User: The site on this bacterial SseB protein N-terminal domain-containing protein combines a strand edge, greasy side chains and polar groups. How can a binder cover the greasy parts while compensating the polar ones for the water they lose?

The target is: MDFDQLVAEAQFGQSKTGEHALWKAALTLDRWYFLGAGQDDDVEPMFAQHDGKTHLLAFTDEDRAQAMAEQLEQRSGSRPAILHMDVPDAIDYLRVLDEDGQVAGVHFNNGAHAFGESLVNIIEMSKRYRG

The starting 80-residue minibinder is: QSIELDSARNDGGIIYVIVDPDRGSVIFFFFKSLDIEEIREALLKVIIDFLENFDPDDEEDIRILMILLRVYLELEEEEQ

In silico complex, binder last:
Amino acid sequence: MDFDQLVAEAQFGQSKTGEHALWKAALTLDRWYFLGAGQDDDVEPMFAQHDGKTHLLAFTDEDRAQAMAEQLEQRSGSRPAILHMDVPDAIDYLRVLDEDGQVAGVHFNNGAHAFGESLVNIIEMSKRYRG
Amino acid sequence: QSIELDSARNDGGIIYVIVDPDRGSVIFFFFKSLDIEEIREALLKVIIDFLENFDPDDEEDIRILMILLRVYLELEEEEQ
Repeated sequence: MDFDQLVAEAQFGQSKTGEHALWKAALTLDRWYFLGAGQDDDVEPMFAQHDGKTHLLAFTDEDRAQAMAEQLEQRSGSRPAILHMDVPDAIDYLRVLDEDGQVAGVHFNNGAHAFGESLVNIIEMSKRYRG
Repeated sequence: QSIELDSARNDGGIIYVIVDPDRGSVIFFFFKSLDIEEIREALLKVIIDFLENFDPDDEEDIRILMILLRVYLELEEEEQ
């Protein structure tokens, strides 16, 4: 699945069809990837804050997570770990984050083809696409 | 693309501060859930460090500093 193509198609217009296809693809993946720090039972995923809003940083595949980890290592000397969750488990985690109230959404992939959405909307879409 | 990357340590670990001068934005990456005051303190440390080597004749340094200061003030307003 080429998520860069799906993002580009979603951006070309106000078409709900393109956004629908993007989120259906993301929510029907087997797993999502994250960056992490810590060891054993203290592992924490990476978050991003922009314009006062905090998002969980996620990746649609391992290669994208590895690329981000390499960029951060080059700048800080420390390489984040690569984490993964099966998507149903990730959705349960999103419900916990939503109840906590500190995280506004999920931001997938970094760079020109990044895409994101609020926790509430992702959870609702998961009911539709993973039924 | 000119992006100023810096990292700060606080009690909760490493916070990455990435400046995009072309878009006038700052993005923070961190591993522990942080409140706005903690993010603001990390940004202040980055500003102080940036000022140690600041060149007032360099237009890019001026732009980066103005972006950092604007974001810092915006974080203060969000606490109201």

Reply: The starting design pairs strands, with binder F28 and F30 making backbone hydrogen bonds to target Q49 and F47. Binder Y16 and F29 cover a hydrophobic patch around target M46. Every structure and outcome here is a computed prediction, not a laboratory measurement. Each design adds mutations to the incumbent, the best binder so far.

User: Can I order L5I with F30R without worrying about losing binding?

Reply: No, predicted binding drops sharply. In the incumbent, L5 rests against target R75, and F30 against target F47, Q49 and T54. The variant has no reliable placement, so its contacts cannot show which mutation matters.

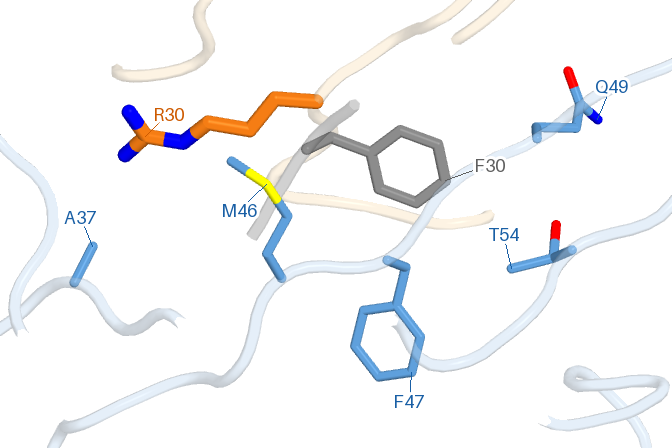
F30R overlaid on the earlier design's pose, with the old side chain gray, the new one orange and target residues, including F47, Q49 and T54, blue. Only one of the repeated predictions is pictured each time, with dashes for its possible hydrogen bonds; the text counts only contacts that most of the models share.

User: Do Y16S, F30L and E78A reduce affinity?

Reply: Yes, predicted affinity falls steeply, and no clear pose emerges. Binder Y16 normally covers target M46 and L72 and hydrogen-bonds to target S76, while binder E78 is peripheral. Shrinking both aromatic residues plausibly leaves too little surface buried.

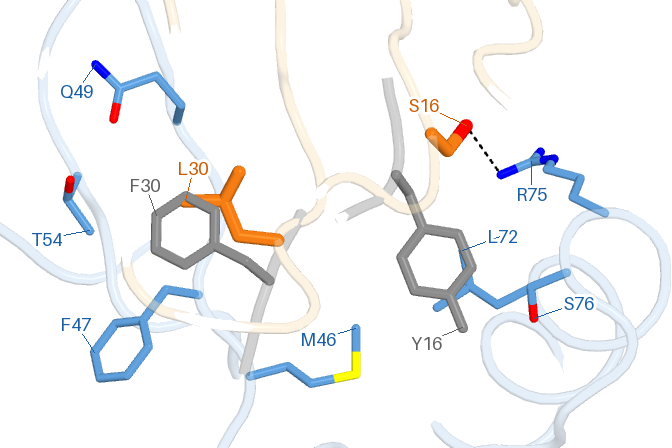
F30L and Y16S beside target M46, F47, L72 and S76.

User: Report the expected outcome of V26R, F28M and E78F.

Reply: Binding is likely much impaired. Binder V26 and E78 only graze the target, whereas F28 lies against target Q49. Flexible methionine may support the paired strand less well, but there is no dependable pose to check.

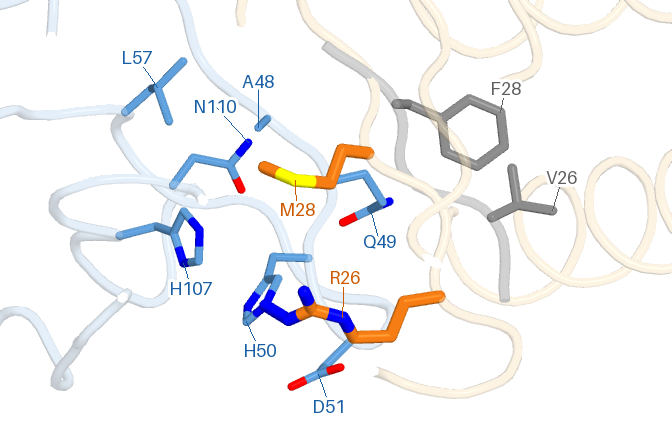
F28M and V26R near target Q49, H50 and D51.

User: Claim: L5I, I27T and F31P make a better binder. Agree or disagree?

Reply: Disagree; it is predicted to bind worse. The original side chains meet target R75, H50 and the patch around A37 and M46, respectively. Where their replacements sit is uncertain, leaving the cause open.

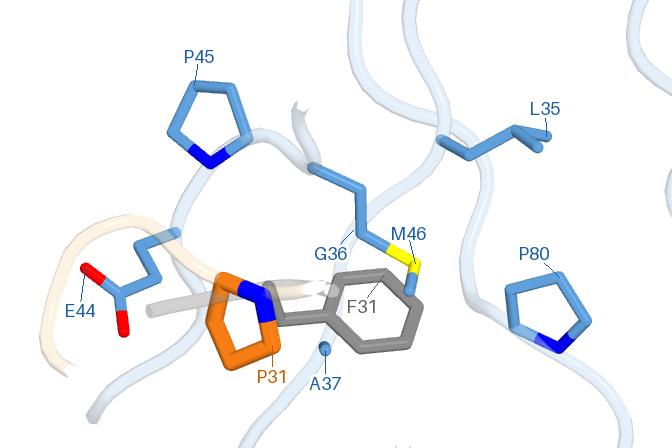
F31P beside target G36, A37, M46 and P80.

User: After Y16W, S25P and F30L, does the binder attach better?

Reply: No, it is expected to attach far less well, with no settled pose. Tryptophan may crowd binder Y16's place by target L72, leucine removes a ring beside target F47, and proline may distort the strand where binder S25 brushes target H50.

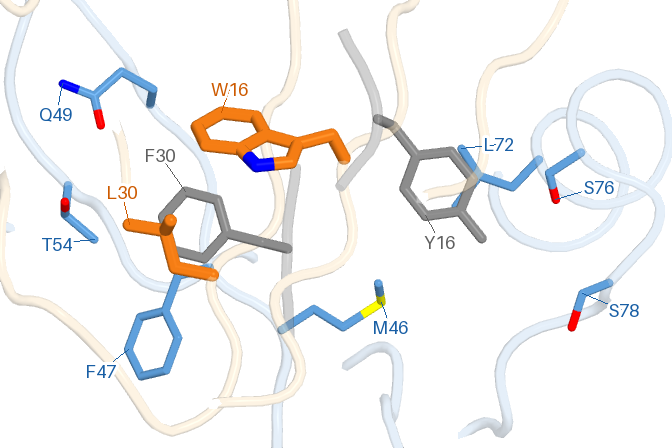
F30L and Y16W with target M46, F47, L72 and S76.

User: Can I order L5V with F31W without losing binding?

Reply: No, binding likely drops a long way. Valine offers less reach toward target R75, and tryptophan may be too bulky for F31's spot by target A37 and M46. Without a trustworthy pose, both explanations are guesses.

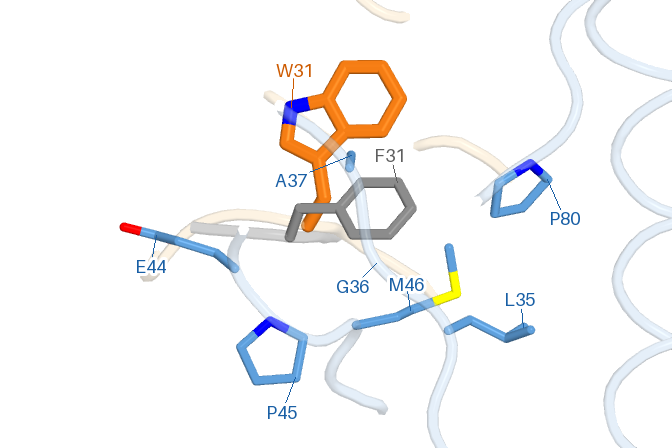
F31W near target A37, M46 and P80.

User: Do L5I, F31P and K32L reduce affinity?

Reply: No, predicted affinity increases, and this becomes the incumbent. Binder I5 touches target L72 as well as R75, and P31 sits against target A37 and E44. Where K32 only skims target E44, L32 meets target F47 and V103. Since the other two mutations also appear in a losing design, this new hydrophobic contact is a plausible contributor.

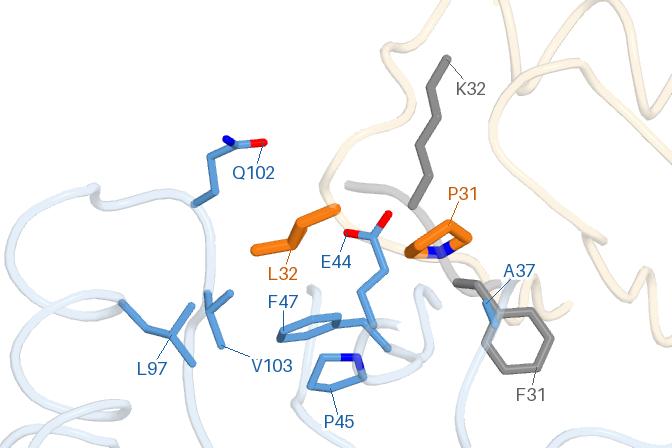
F31P and K32L with target A37, E44, F47 and V103.

User: Report the expected outcome of R23Q, F30R and L32Y.

Reply: Binding is likely improved, and all three carry forward. Binder Y32 extends to target L97 and Q102, hydrogen-bonds to target D100 and bonds through its backbone to target E44. A ring with a polar tip seems suited to this greasy, polar-rimmed patch. Binder R30 keeps the strand pairing and adds a hydrogen bond to target Q49, so its earlier failure may reflect context. Position 23 makes no lasting contact, though binder S2 and I3 gain some.

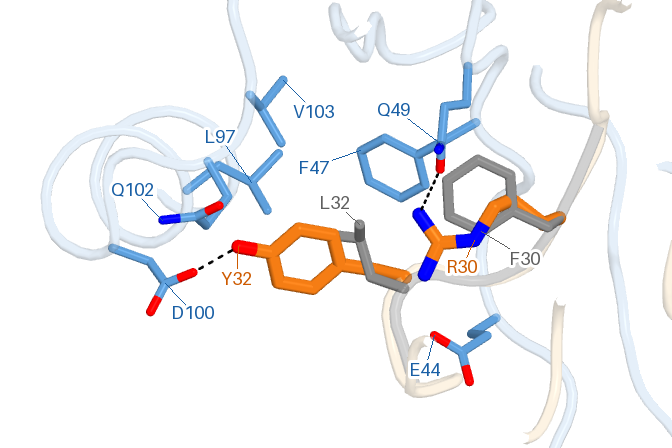
L32Y and F30R with target E44, F47, Q49, D100 and V103.

User: Claim: I27T with I36Q beats the incumbent. Agree or disagree?

Reply: Agree, it is predicted to bind better, and both are kept. Binder T27 replaces nonpolar contact with a hydrogen bond to target H50, plausibly a better match for histidine, while Q36 just reaches target Q49. Elsewhere, binder S7 gains a bond to target S78, and the recent S2 and I3 contacts disappear.

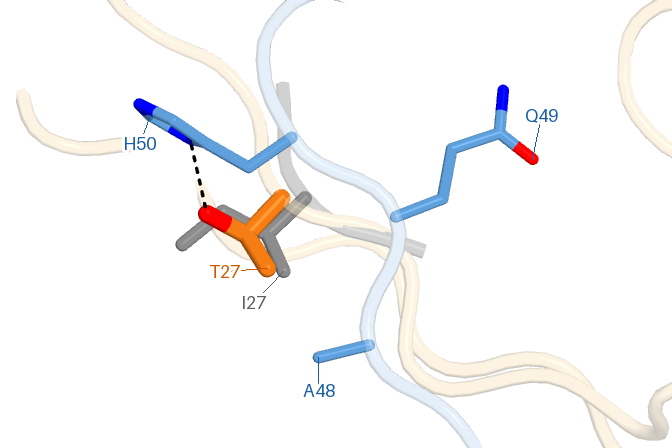
I27T beside target A48, Q49 and H50.

User: After I3V, E4F and R30Y, does the binder attach better?

Reply: No, modelled attachment is far weaker. Binder V3 keeps its backbone bond to target R75, while F4 loses E4's faint contact there. Y30 gains a hydrogen bond to target T54 but gives up the one to Q49, and binder Y32 loses its bond to target E44. That may be a poor exchange.

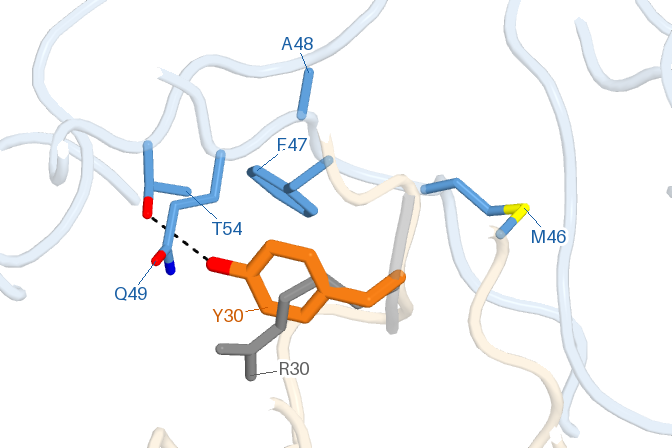
R30Y with target F47, Q49 and T54.

User: Can I order F28S with L75E without losing binding?

Reply: No, expect a large drop. Binder S28 retains the backbone bond to target Q49 but loses the ring's packing against it. Binder position 75 hardly meets the target either way, although a charge there could unsettle the binder's own helix packing.

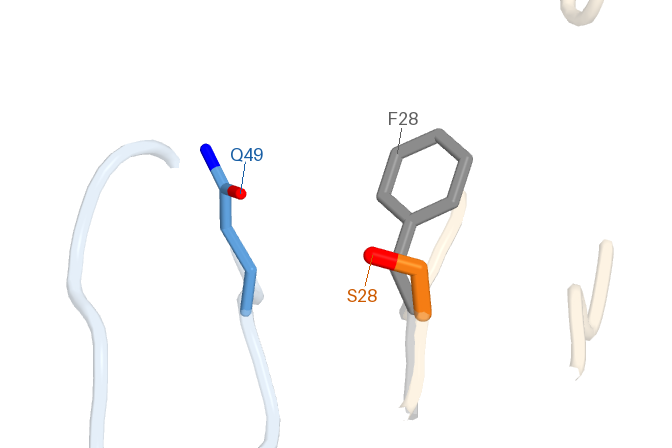
F28S beside target Q49.

User: Do Y16L, S25N and F29L reduce affinity?

Reply: Yes, computed affinity decreases. Of Y16's broad footprint, L16 keeps only target L72, and binder L29 no longer reaches target L57. Binder N25 sits more firmly against target H50, apparently too little to offset the missing rings.

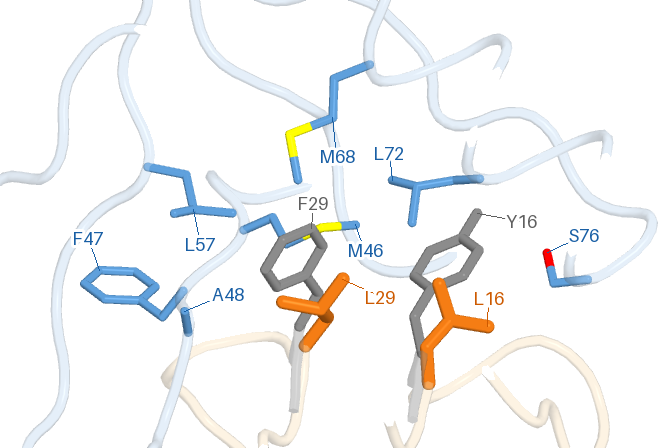
F29L and Y16L with target M46, L57, L72 and S76.

User: Report the expected outcome of R9A, S25T and F28Y.

Reply: Binding is likely impaired. Binder A9 loses a glancing contact with target S78, T25 settles against target H50, and Y28 engages target Q49 just as F28 does. These small changes do not explain the decline.

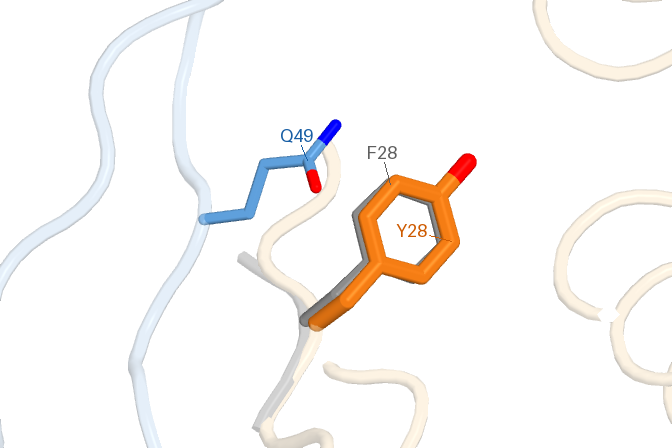
F28Y beside target Q49.

User: Claim: I14P with L75K makes a better binder. Agree or disagree?

Reply: Disagree; predicted binding is much worse. Binder I14 rests on target S78, whereas P14 only grazes that area, and K75 remains marginal near target Q49. Proline lacks a backbone NH and may disrupt the binder's sheet, consistent with binder S7 and F29 losing hold of target S78 and M46, respectively.

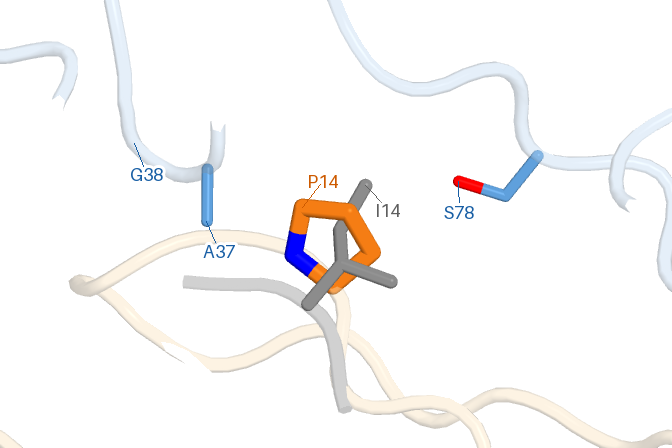
I14P near target A37, G38 and S78.

User: After I5L, T27I and R30F, does the binder attach better?

Reply: No, it is predicted to attach far less well. These restored starting residues still lie against the target, but side-chain hydrogen bonds to target H50 and Q49 vanish, as do binder S7's bond to target S78 and Y32's to target E44. Greasy contact seems a poor substitute here.

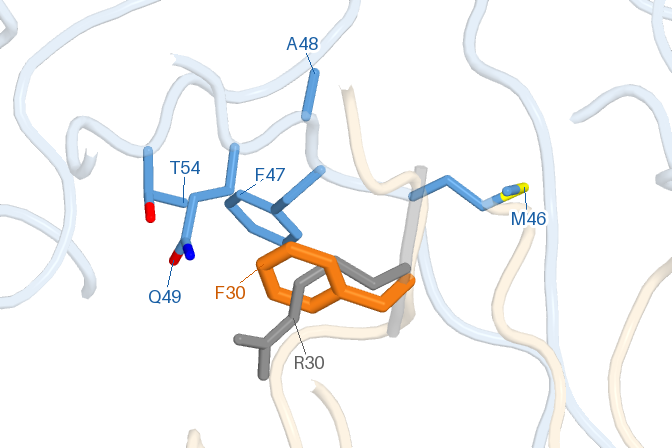
R30F with target F47, Q49 and T54.

User: Can I order D6A, Y16W and P31V without losing binding?

Reply: No, binding likely falls sharply, and the pose becomes uncertain. In the incumbent, D6 brushes target S76, Y16 nestles between target L72 and P80, and P31 meets target A37 and E44. Tryptophan may not fit, or valine may loosen the loop.

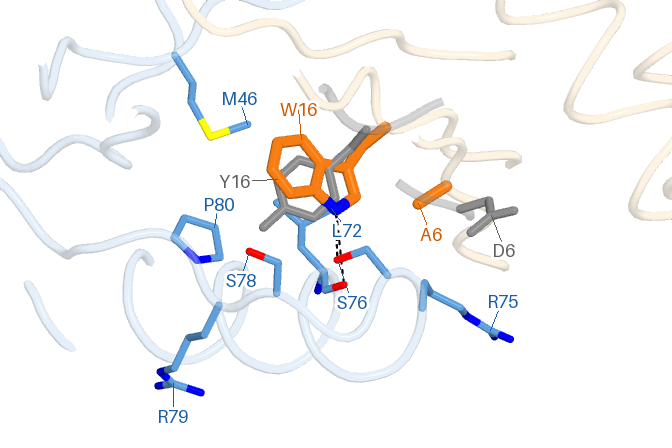
Y16W and D6A near target L72, S76, S78 and P80.

User: Do Y32L and R40A reduce affinity?

Reply: No, predicted affinity seems steady, and the incumbent stays. Binder L32 keeps target F47 and V103 but loses tyrosine's wider reach and hydrogen bonds, while position 40 has no stable contact either way. This suggests that hydrophobic cover is position 32's main contribution.

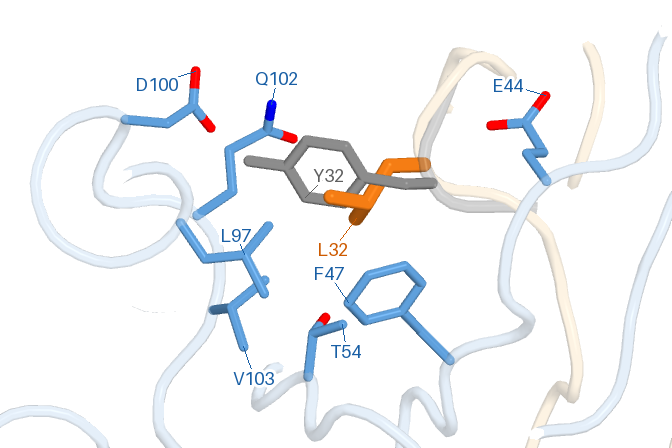
Y32L with target F47, L97, D100 and V103.

User: Report the expected outcome of R9A, Y16F and S25A.

Reply: Binding is likely severely impaired. Binder F16 covers the same target residues as Y16 but cannot hydrogen-bond to the backbone of target S78. Binder R9 and S25 make only faint contacts, so the missing hydroxyl is the leading suspect, although R9A also appears in another losing design.

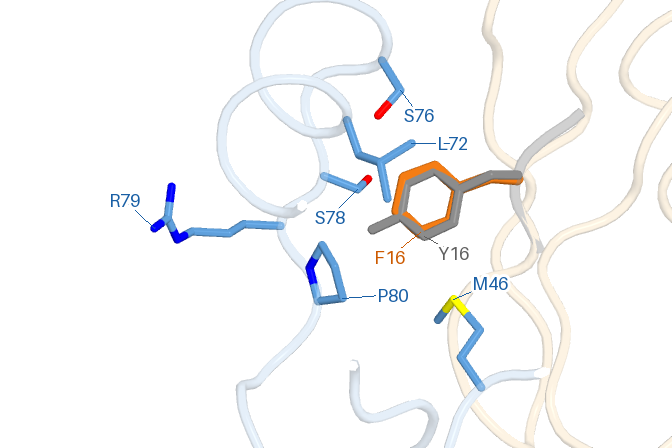
Y16F with target M46, L72, S78 and P80.

User: Which design is best overall?

Reply: The one formed by adding I27T and I36Q, which is predicted to bind far better than the start. Altogether it carries L5I, R23Q, I27T, F30R, F31P, K32Y and I36Q.

Its sequence is: QSIEIDSARNDGGIIYVIVDPDQGSVTFFRPYSLDQEEIREALLKVIIDFLENFDPDDEEDIRILMILLRVYLELEEEEQ

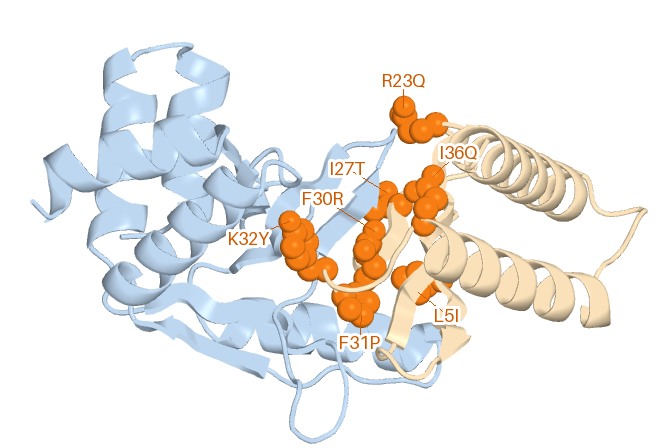
The final complex, with the target pale blue, the binder pale orange and side chains that differ from the start as orange spheres.

User: What does this target want from a binder?

Reply: The predictions favor a strand whose positions 28 and 30 pair with the backbone of target Q49 and F47. They favor phenylalanine at binder 28, against target Q49, and at binder 29, against target M46, L57 and L72. Tyrosine at binder 16 supplies both a ring for packing and a hydroxyl for the backbone of target S78.

Around that core, they favor hydrogen-bonding side chains, threonine at binder 27 and arginine at 30, facing target H50 and Q49. Leucine or tyrosine at binder 32 covers target F47 and V103, with binder I5 and P31 accompanying the gains.

They disfavor replacing binder Y16, shrinking the core rings, putting proline within strands, or exchanging binder R30 for an aromatic residue. Because the mutations come in groups, each single-position preference remains an inference.